The target is acylphosphatase: MMAVNKVNSVTADFEVFGKVQGVFFRKFTQKKALELGLKGWVMNTAQGTVIGQLQGPSTAVDDMKLWLQKVGSPKSKIEKAAFRNEGNIKCCAFRTFEIRK

The starting antibody Fv, numbered sequentially along each chain, is: VH: QVQLQQSGPRLVRPSQTLSLTCAISGDSVSTLAVAWSWIRQSPSRGLEWLGRTIYYGYWDNDYAVSVKSRITVNPDTSRNQFTLQLNSVTPEDTALYYCARESLVTIPGNDEDYLYWGQGTLVTVSS VL: QSALTQPASVSGSPGQSITISCTGTSSDGGYYTDFNWYQQHPDKAPKVLLYENSKRASGVSSRFSGSKSGNTASLTISGLQAEDQADYHCSSEDSDDLLVFGGGTKLTVL

Co-folded model of the target and the binder:
């Protein structure tokens, strides 16, 4: 009998700065998050940034954080990504990874 | 070299469905991260983007708010084409219709425009 | 009504420079980051002039230049020629990455 999975998911809020709006950043963020099995959301802000939440296994969240810092959508130019409200969670609050308006 | 060839009827009666086809050569409709769009032009409203289909490993469609209750854009991988269906047309839908291609990724050594246009098809909606 | 506002018409004489503006409004607080410009002669499809605000498409004269400040893009045509008489359109993506066009500007050379 396999052991029950006891690994908690992690959460992180993010904000990405740079040329990140009008470059399909949210669509590529969603695509990458789904590929990594992450839950959460992404949206544009009035300040020209992209914000959201990531939830899932620690290694997938770490991979996504690196992607948000270094890669992004093909036409984006990332200046920086900031993360906050990081921590362990018992279960994800979201069923998928969605683009919010 | 990518080429877009449009086809479809030029006269449609009110309340019917307007259907247009855009055949693709020199590329595949399922090329990753390429948007296949329909745009129309009329004297009263100018250029209007109507909708698109994009392949990301799954198909994703976006439609303009003004038409989203009536529009469908469908890829056809077997024929390498994509189609526009616009239901319940009125004379206000009379326009010159274009299909268009836009790559969402940069291709090395290619100095491509963002939007590559088909030749256009004038569709008149009239009794 | 268009999400991108252009002047309806602009005129200039051969040899002069003119500028056409394109201003985005945002009902959801988003930004218009990249603007594209198209030239359209009568009975022809639009042709890309500029993309990413200022990059010229292949084969486009250096007389065409572009810039962006905030949500306003500008197309400048220097050394006007009779052949520049056409409609000029701008486009960008709205806050949902959906393509939007300006209302168009008719340029008259004379």
């Amino acid at each position: 009998m396999m052991a029950v999975n006891k690994v908690n998911s992690v959460t992180a809020d993010f904000e990405v700065f740079g040329k990140v709006q009008g470059v399909f950043f949210r669509k590529f963020t969603q695509k990458k998050a789904l590929e990594l099995g992450l839950k959460g959301w992404v949206m544009n802000t009035a300040q020209g940034t992209v914000i959201g939440q990531l939830q899932g296994p620690s290694t997938a969240v770490d991979d996504m954080k690196l992607w948000l810092q270094k890669v992004g959508s093909p036409k984006s130019k990332i200046e920086k990504a900031a993360f906050r409200n990081e921590g362990n969670i018992k279960c994800c609050a979201f069923r998928t990874f969605e683009i919010r308006k | 070299q990518v080429q877009l060839q449009q086809s479809g009827p030029r006269l449609v009666r009110p309340s019917q469905t307007l259907s247009l086809t855009c055949a693709i050569s020199g590329d595949s409709v399922s090329t990753l991260a390429v948007a296949w769009s329909w745009i129309r032009q009329s004297p009263s409203r100018g250029l209007e983007w109507l909708g698109r289909t994009i392949y990301y490993g799954y198909w994703d469609n976006d439609y303009a708010v003004s038409v989203k209750s009536r529009i469908t854009v469908n890829p056809d991988t077997s024929r390498n084409q994509f189609t526009l269906q616009l239901n319940s047309v009125t004379p206000e839908d009379t326009a010159l219709y274009y299909c268009a291609r836009e790559s969402l990724v940069t291709i090395p050594g290619n100095d491509e425009d963002y939007l590559y246009w088909g030749q256009g098809t004038l569709v008149t909606v009239s009794s | 009504q268009s999400a991108l506002t252009q002047p309806a018409s602009v005129s200039g004489s051969p040899g002069q420079s003119i500028t056409i503006s394109c201003t985005g409004t945002s009902s959801d607080g988003g930004y218009y980051t990249d603007f594209n410009w198209y030239q359209q002669h009568p009975d022809k499809a639009p042709k890309v002039l500029l993309y990413e605000n200022s990059k010229r498409a292949s084969g486009v004269s250096s007389r065409f230049s572009g810039s962006k400040s905030g949500n306003t893009a500008s197309l400048t045509i220097s050394g006007l020629q009779a052949e520049d008489q056409a409609d000029y359109h701008c486009s960008s993506e709205d806050s949902d990455d959906l393509l939007v066009f300006g209302g168009g500007t008719k340029l008259t050379v004379l």

Every structure and outcome here comes from a computer prediction, and none from a measurement at the bench.

## Light-chain D97Y

We begin in CDR-L3 with light-chain D97Y, which is predicted to impair binding severely. Asp97 lies against the target's Phe24 and forms a salt bridge with its Arg26. Tyrosine removes the charge and adds bulk, and either could matter, but the mutant cannot be placed reliably on the target. The starting design remains the parent sequence.

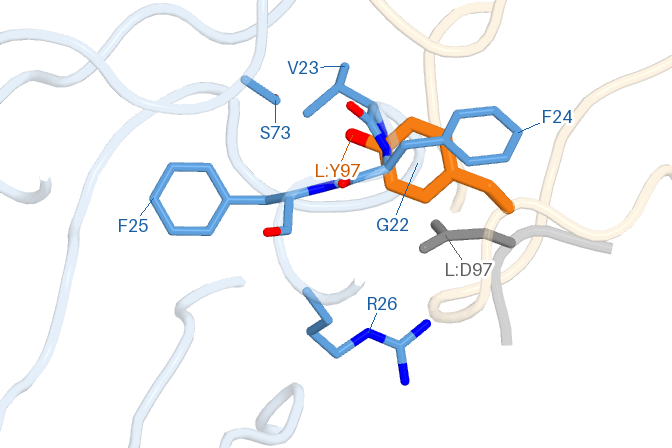
Light-chain D97Y overlaid on the parent's pose near target Phe24 and Arg26, with the old side chain gray, the new one orange and target residues blue. Here and below, any dashes link polar atoms that lie close in one sampled model; a bond that most other predictions lack is treated as absent in the text.

## Heavy-chain E102P

With heavy-chain E102P, computed binding goes down sharply. Glu102, in CDR-H3, only grazes target Lys75, and the mutant has no dependable pose, so contacts explain little. Proline may restrict the backbone and distort the loop.

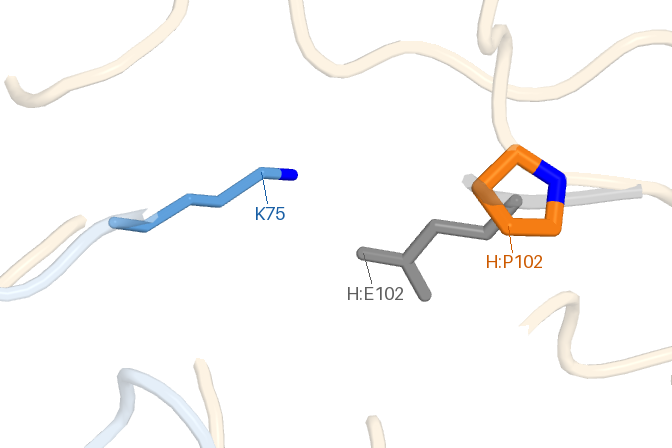
Heavy-chain E102P overlaid on the parent's pose beside target Lys75.

## Light-chain E93F

Light-chain E93F is predicted to improve binding. In CDR-L3, Glu93 hardly reaches target Gly22 and Phe24, whereas phenylalanine rests against both. A nonpolar ring probably suits this patch better than a carboxylate, even though light-chain Thr33 loses a hydrogen bond and Asp96 its salt bridge to target Lys101. This mutant becomes the parent sequence.

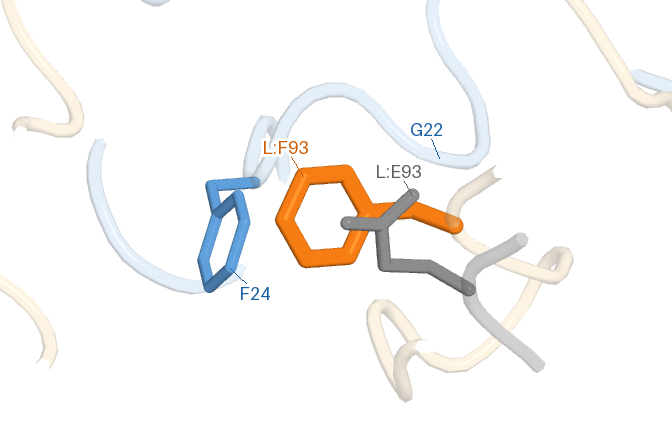
Light-chain E93F with target Gly22 and Phe24.

## Light-chain D97F

Light-chain D97F is far inferior by the score. In the current parent, Asp97 hydrogen-bonds to the backbone of target Gly22, Val23 and Phe24 while pairing with Arg26. No trustworthy pose emerges for the mutant, but a phenyl ring can supply none of those polar interactions.

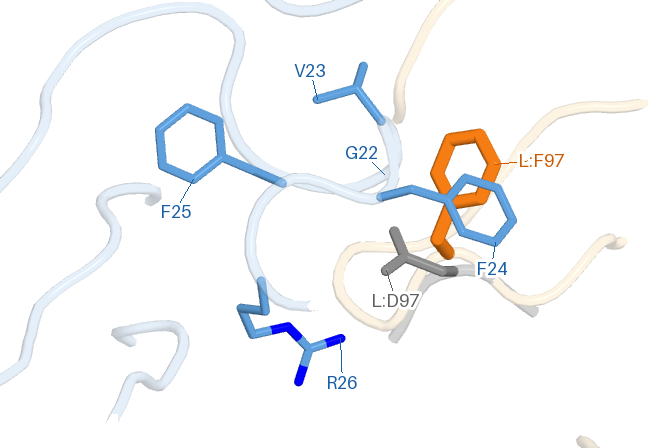
Light-chain D97F overlaid on the parent's pose along target Gly22 through Arg26.

## Light-chain Y31I+T33A

Now consider light-chain Y31I+T33A in CDR-L1, where computed binding falls steeply. Tyr31 normally hydrogen-bonds to the backbone of target Ala46 and lies against Gln47 and Gly48, while Thr33 touches target Lys19. Smaller side chains might give up those contacts, but the pose is uncertain, and we cannot separate the two mutations.

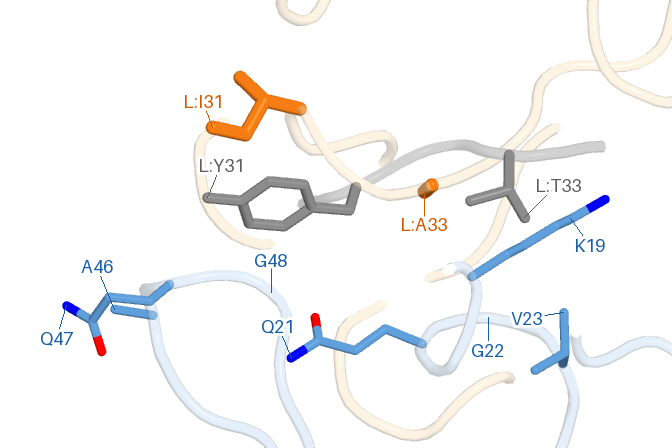
Light-chain Y31I+T33A near target Lys19, Ala46, Gln47 and Gly48.

## Light-chain D96Y

Light-chain D96Y is predicted to impair binding greatly. Asp96 forms a salt bridge with target Arg26, and tyrosine trades it for contact with target Lys101. Next door, light-chain Asp97 loses its hydrogen bond to target Val23. Extra packing seems a poor substitute for the charge pair.

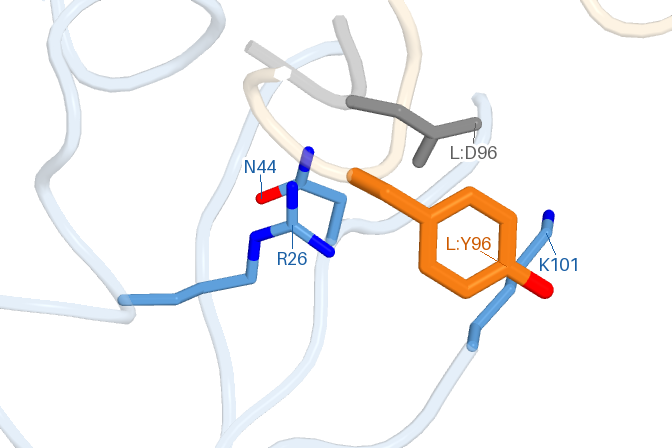
Light-chain D96Y with target Arg26, Asn44 and Lys101.

## Heavy-chain L104Y

Computed binding goes down with heavy-chain L104Y in CDR-H3. Leucine and tyrosine both contact target Phe24, but their surroundings differ. The heavy chain gains contacts, while light-chain Phe93 leaves target Phe24, Tyr31 leaves target Gln47, and Ser95 loses its hydrogen bond to target Arg26. The larger ring may shift the fit at the light chain's expense.

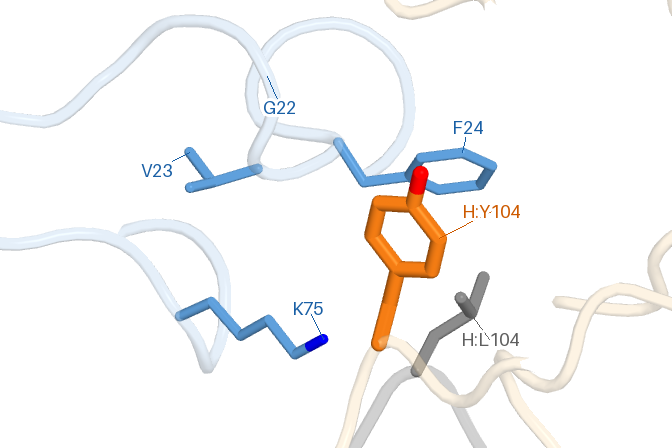
Heavy-chain L104Y with target Gly22, Val23, Phe24 and Lys75.

## Heavy-chain A35L+T106V

Heavy-chain A35L+T106V is far superior by the score. Ala35, in CDR-H1, makes no consistent contact, but leucine reaches target Phe24. In CDR-H3, Thr106 skims target Pro74 and Lys75, and valine skims only Lys75. Heavy-chain Leu104 also gains contact with target Phe28. Fuller nonpolar packing is a plausible explanation, although neither mutation is tested alone. We carry both forward in the parent sequence.

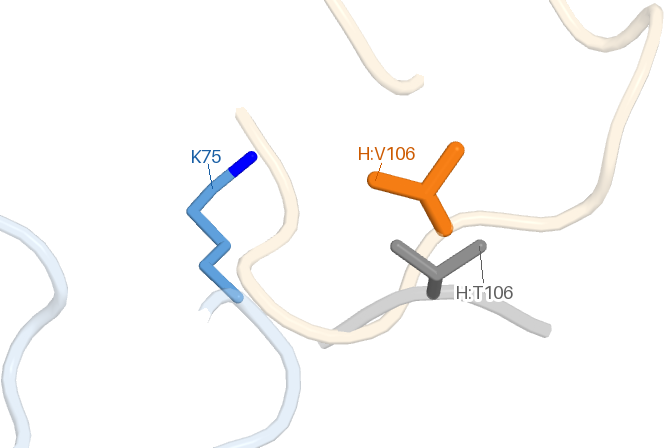
Heavy-chain T106V beside target Lys75.

## Heavy-chain I54M

With heavy-chain I54M, computed binding goes up. Ile54, in CDR-H2, has no lasting contact with the target, whereas methionine settles against its Phe24. The longer, unbranched side chain presumably reaches a surface that isoleucine cannot hold. This mutation joins the parent sequence.

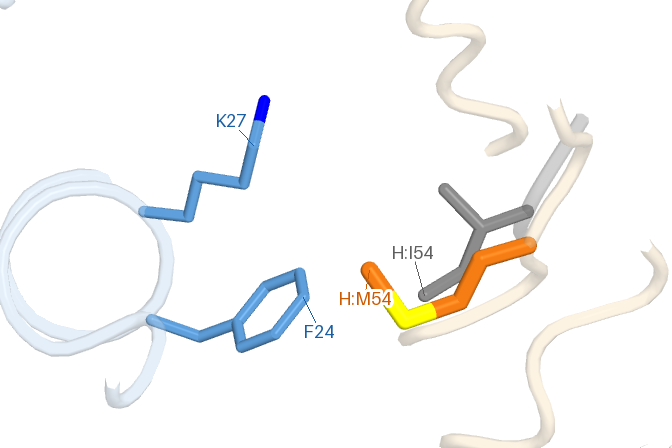
Heavy-chain I54M with target Phe24 and Lys27.

## Light-chain T33Y

Light-chain T33Y is predicted to impair binding. Threonine touches target Lys19; tyrosine instead meets Gln21 and Gly22 and hydrogen-bonds to Asn44. Light-chain Tyr32 gains contacts too. However, light-chain Phe93 loses target Gly22, Ser95 loses its bond to target Asn44, and heavy-chain Leu104 loses target Lys75. The new contacts apparently fail to repay those they displace.

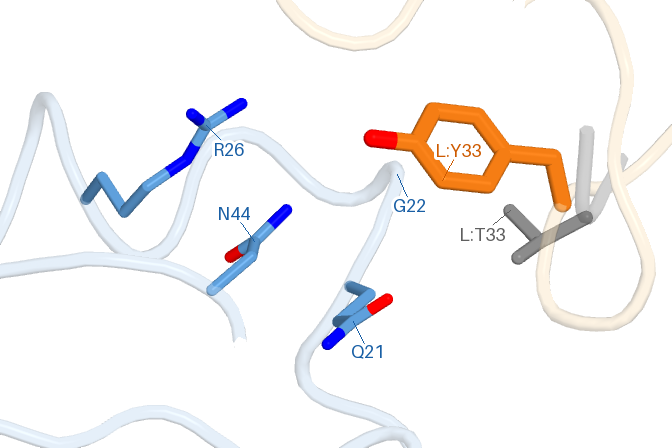
Light-chain T33Y, with the parent overlaid on the mutant's pose, near target Gln21, Gly22, Arg26 and Asn44.

## Heavy-chain V105I

Heavy-chain V105I leaves computed binding essentially unchanged. Either side chain rests on target Pro74, and light-chain Ser95 picks up a contact with target Gln21. Valine seems to provide enough nonpolar surface already, and it stays in the parent sequence.

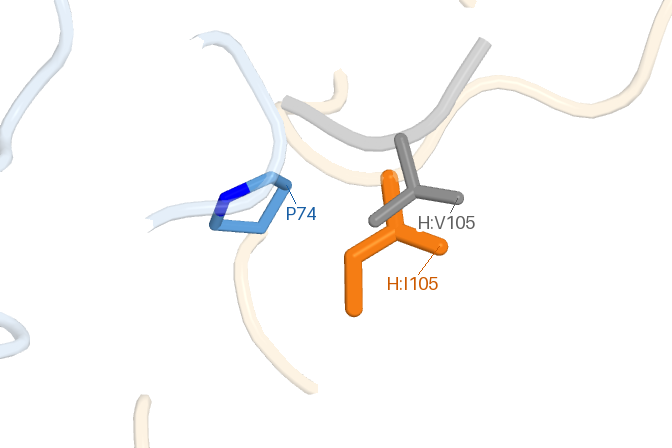
Heavy-chain V105I beside target Pro74.

## Light-chain D34Y

By the score, light-chain D34Y is inferior to the parent sequence. Asp34, in CDR-L1, forms a salt bridge with target Lys19. Tyrosine instead lies against target Val23 and Lys75, hydrogen-bonding to the latter's backbone, while light-chain Asp97 loses its hold on target Gly22. The missing charge pair and that disturbance probably outweigh the gains.

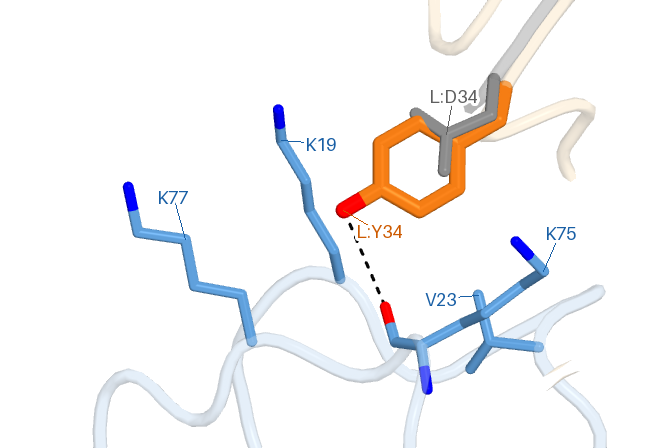
Light-chain D34Y with target Lys19, Val23, Lys75 and Lys77.

## Light-chain S95Q

Computed binding holds about level with light-chain S95Q. This CDR-L3 position hydrogen-bonds to target Arg26 and Asn44 through its own backbone, and glutamine preserves that arrangement, which likely explains the tolerance. The parent sequence keeps serine.

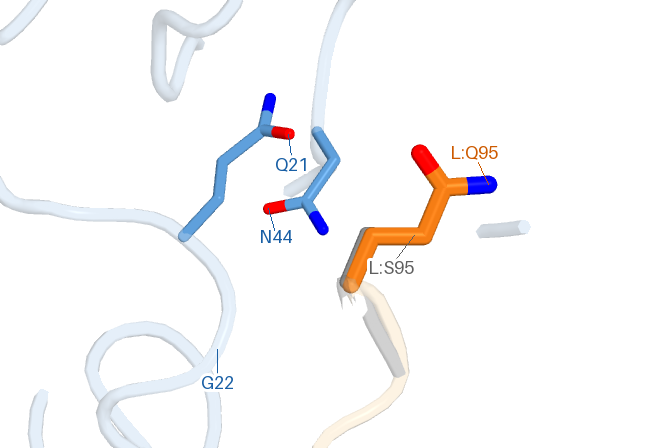
Light-chain S95Q with target Gln21, Gly22 and Asn44.

## Light-chain D97N

Light-chain D97N is predicted to impair binding. Asparagine, nearly the same shape as aspartate, still touches target Phe24 and bonds to the backbone of Val23 and Phe24. It loses the salt bridge to target Arg26 and the contacts with Gly22. This suggests that the charge itself matters here, beyond the size of the side chain.

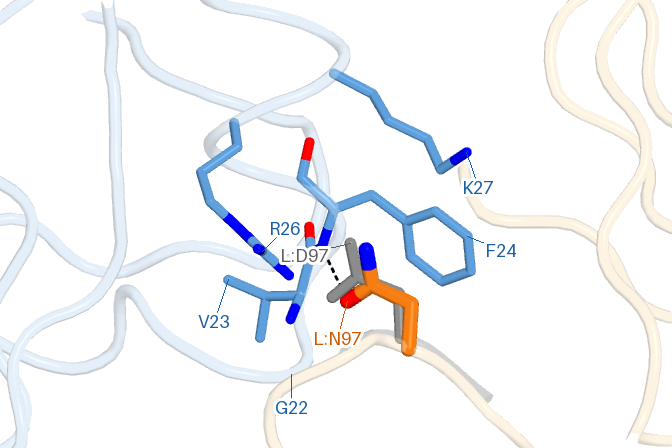
Light-chain D97N with target Gly22, Val23, Phe24 and Arg26.

## Light-chain S95W

With light-chain S95W, computed binding goes down. The backbone hydrogen bonds to target Arg26 and Asn44 survive, the ring adds contact with Asn44, and light-chain Tyr31 and Asp96 gain contacts. Yet light-chain Asp97 comes away from target Gly22. Since glutamine is tolerated, tryptophan's greater bulk may be what unsettles the loop.

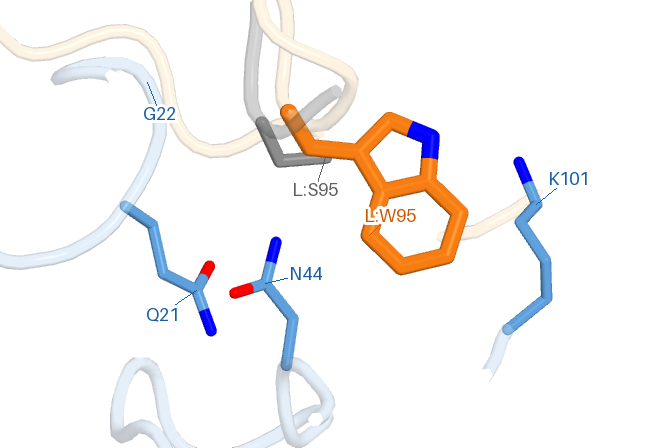
Light-chain S95W with target Gln21, Gly22, Asn44 and Lys101.

## Light-chain D34Y+D96W

The light-chain D34Y+D96W mutant is inferior by the score. The salt bridges to target Lys19 and Arg26 disappear, leaving Tyr34 against target Lys19 and Val23, and Trp96 against target Lys101. Light-chain Asp97 again loses target Gly22. We cannot apportion the effect, but it agrees with the earlier aromatic replacements of each aspartate.

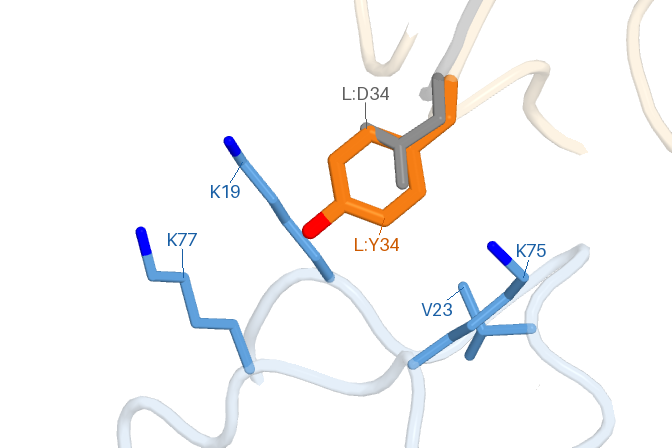
Light-chain D34Y in the double mutant, with target Lys19, Val23, Lys75 and Lys77.

## Heavy-chain Y58H

Heavy-chain Y58H makes little difference to computed binding. Tyr58, in CDR-H2, hydrogen-bonds to target Gln30, while histidine makes no persistent contact. That bond evidently contributes little, perhaps because water can replace it. The parent sequence retains tyrosine.

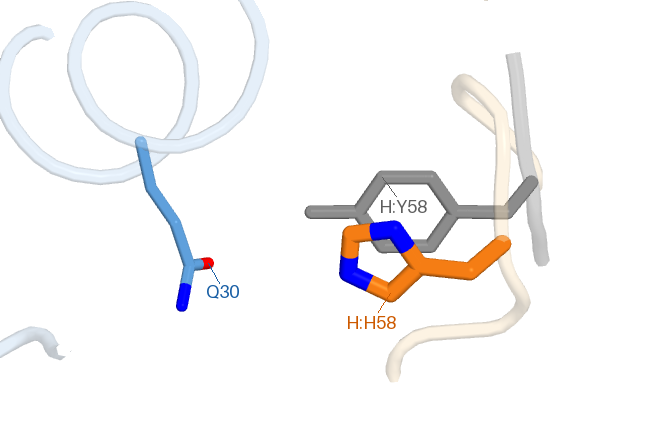
Heavy-chain Y58H beside target Gln30.

## Heavy-chain L35Y

Heavy-chain L35Y is predicted to impair binding severely. Leu35 sits against target Phe24, and the tyrosine mutant yields no convincing pose to compare. Its larger, rigid ring and polar hydroxyl may not fit the space that leucine occupies.

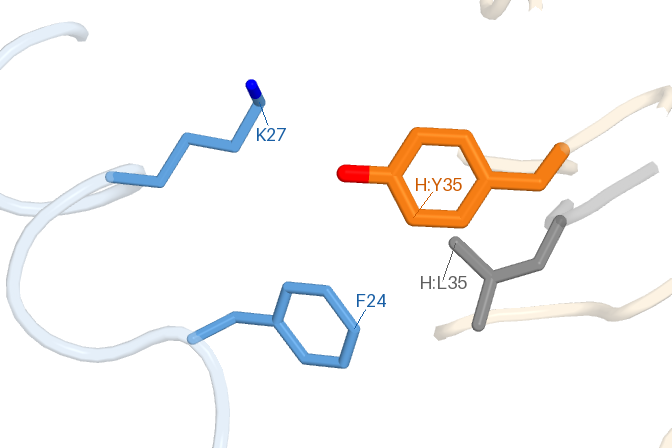
Heavy-chain L35Y with target Phe24 and Lys27.

## What the predictions favor

The best design combines light-chain E93F with heavy-chain A35L+I54M+T106V, and its computed binding is far above that of the start. Its sequence is: VH: QVQLQQSGPRLVRPSQTLSLTCAISGDSVSTLAVLWSWIRQSPSRGLEWLGRTMYYGYWDNDYAVSVKSRITVNPDTSRNQFTLQLNSVTPEDTALYYCARESLVVIPGNDEDYLYWGQGTLVTVSS VL: QSALTQPASVSGSPGQSITISCTGTSSDGGYYTDFNWYQQHPDKAPKVLLYENSKRASGVSSRFSGSKSGNTASLTISGLQAEDQADYHCSSFDSDDLLVFGGGTKLTVL

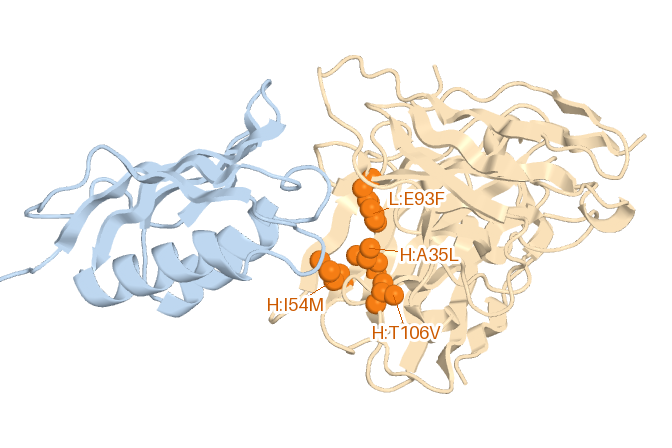
The whole final complex, with the target pale blue, the binder pale orange and side chains that differ from the start as orange spheres.

So what does this target want? The predictions favor a nonpolar surround for its Phe24, supplied by light-chain Phe93 and heavy-chain Leu35, Met54 and Leu104. Tyrosine is a poor replacement for either leucine. Against target Pro74, valine and isoleucine serve about equally at heavy-chain position 105.

Around that patch, they favor acidic side chains facing basic ones: light-chain Asp34 for target Lys19, and light-chain Asp96 and Asp97 for target Arg26. Asp97 also grips the target backbone from Gly22 to Phe24, and even asparagine falls short there. Heavy-chain Asp60 and Asp62 pair with target Lys27, and heavy-chain Tyr56 lies along the same helix, though no mutant tests them.

There is some freedom at heavy-chain position 58, and at light-chain position 95, which accepts glutamine but does less well with tryptophan. In CDR-L1, the predictions favor keeping light-chain Tyr31 and Thr33 together, and in CDR-H3 they disfavor proline at heavy-chain position 102. Above all, they favor filling the space around target Phe24 without trading the surrounding aspartates for aromatic bulk.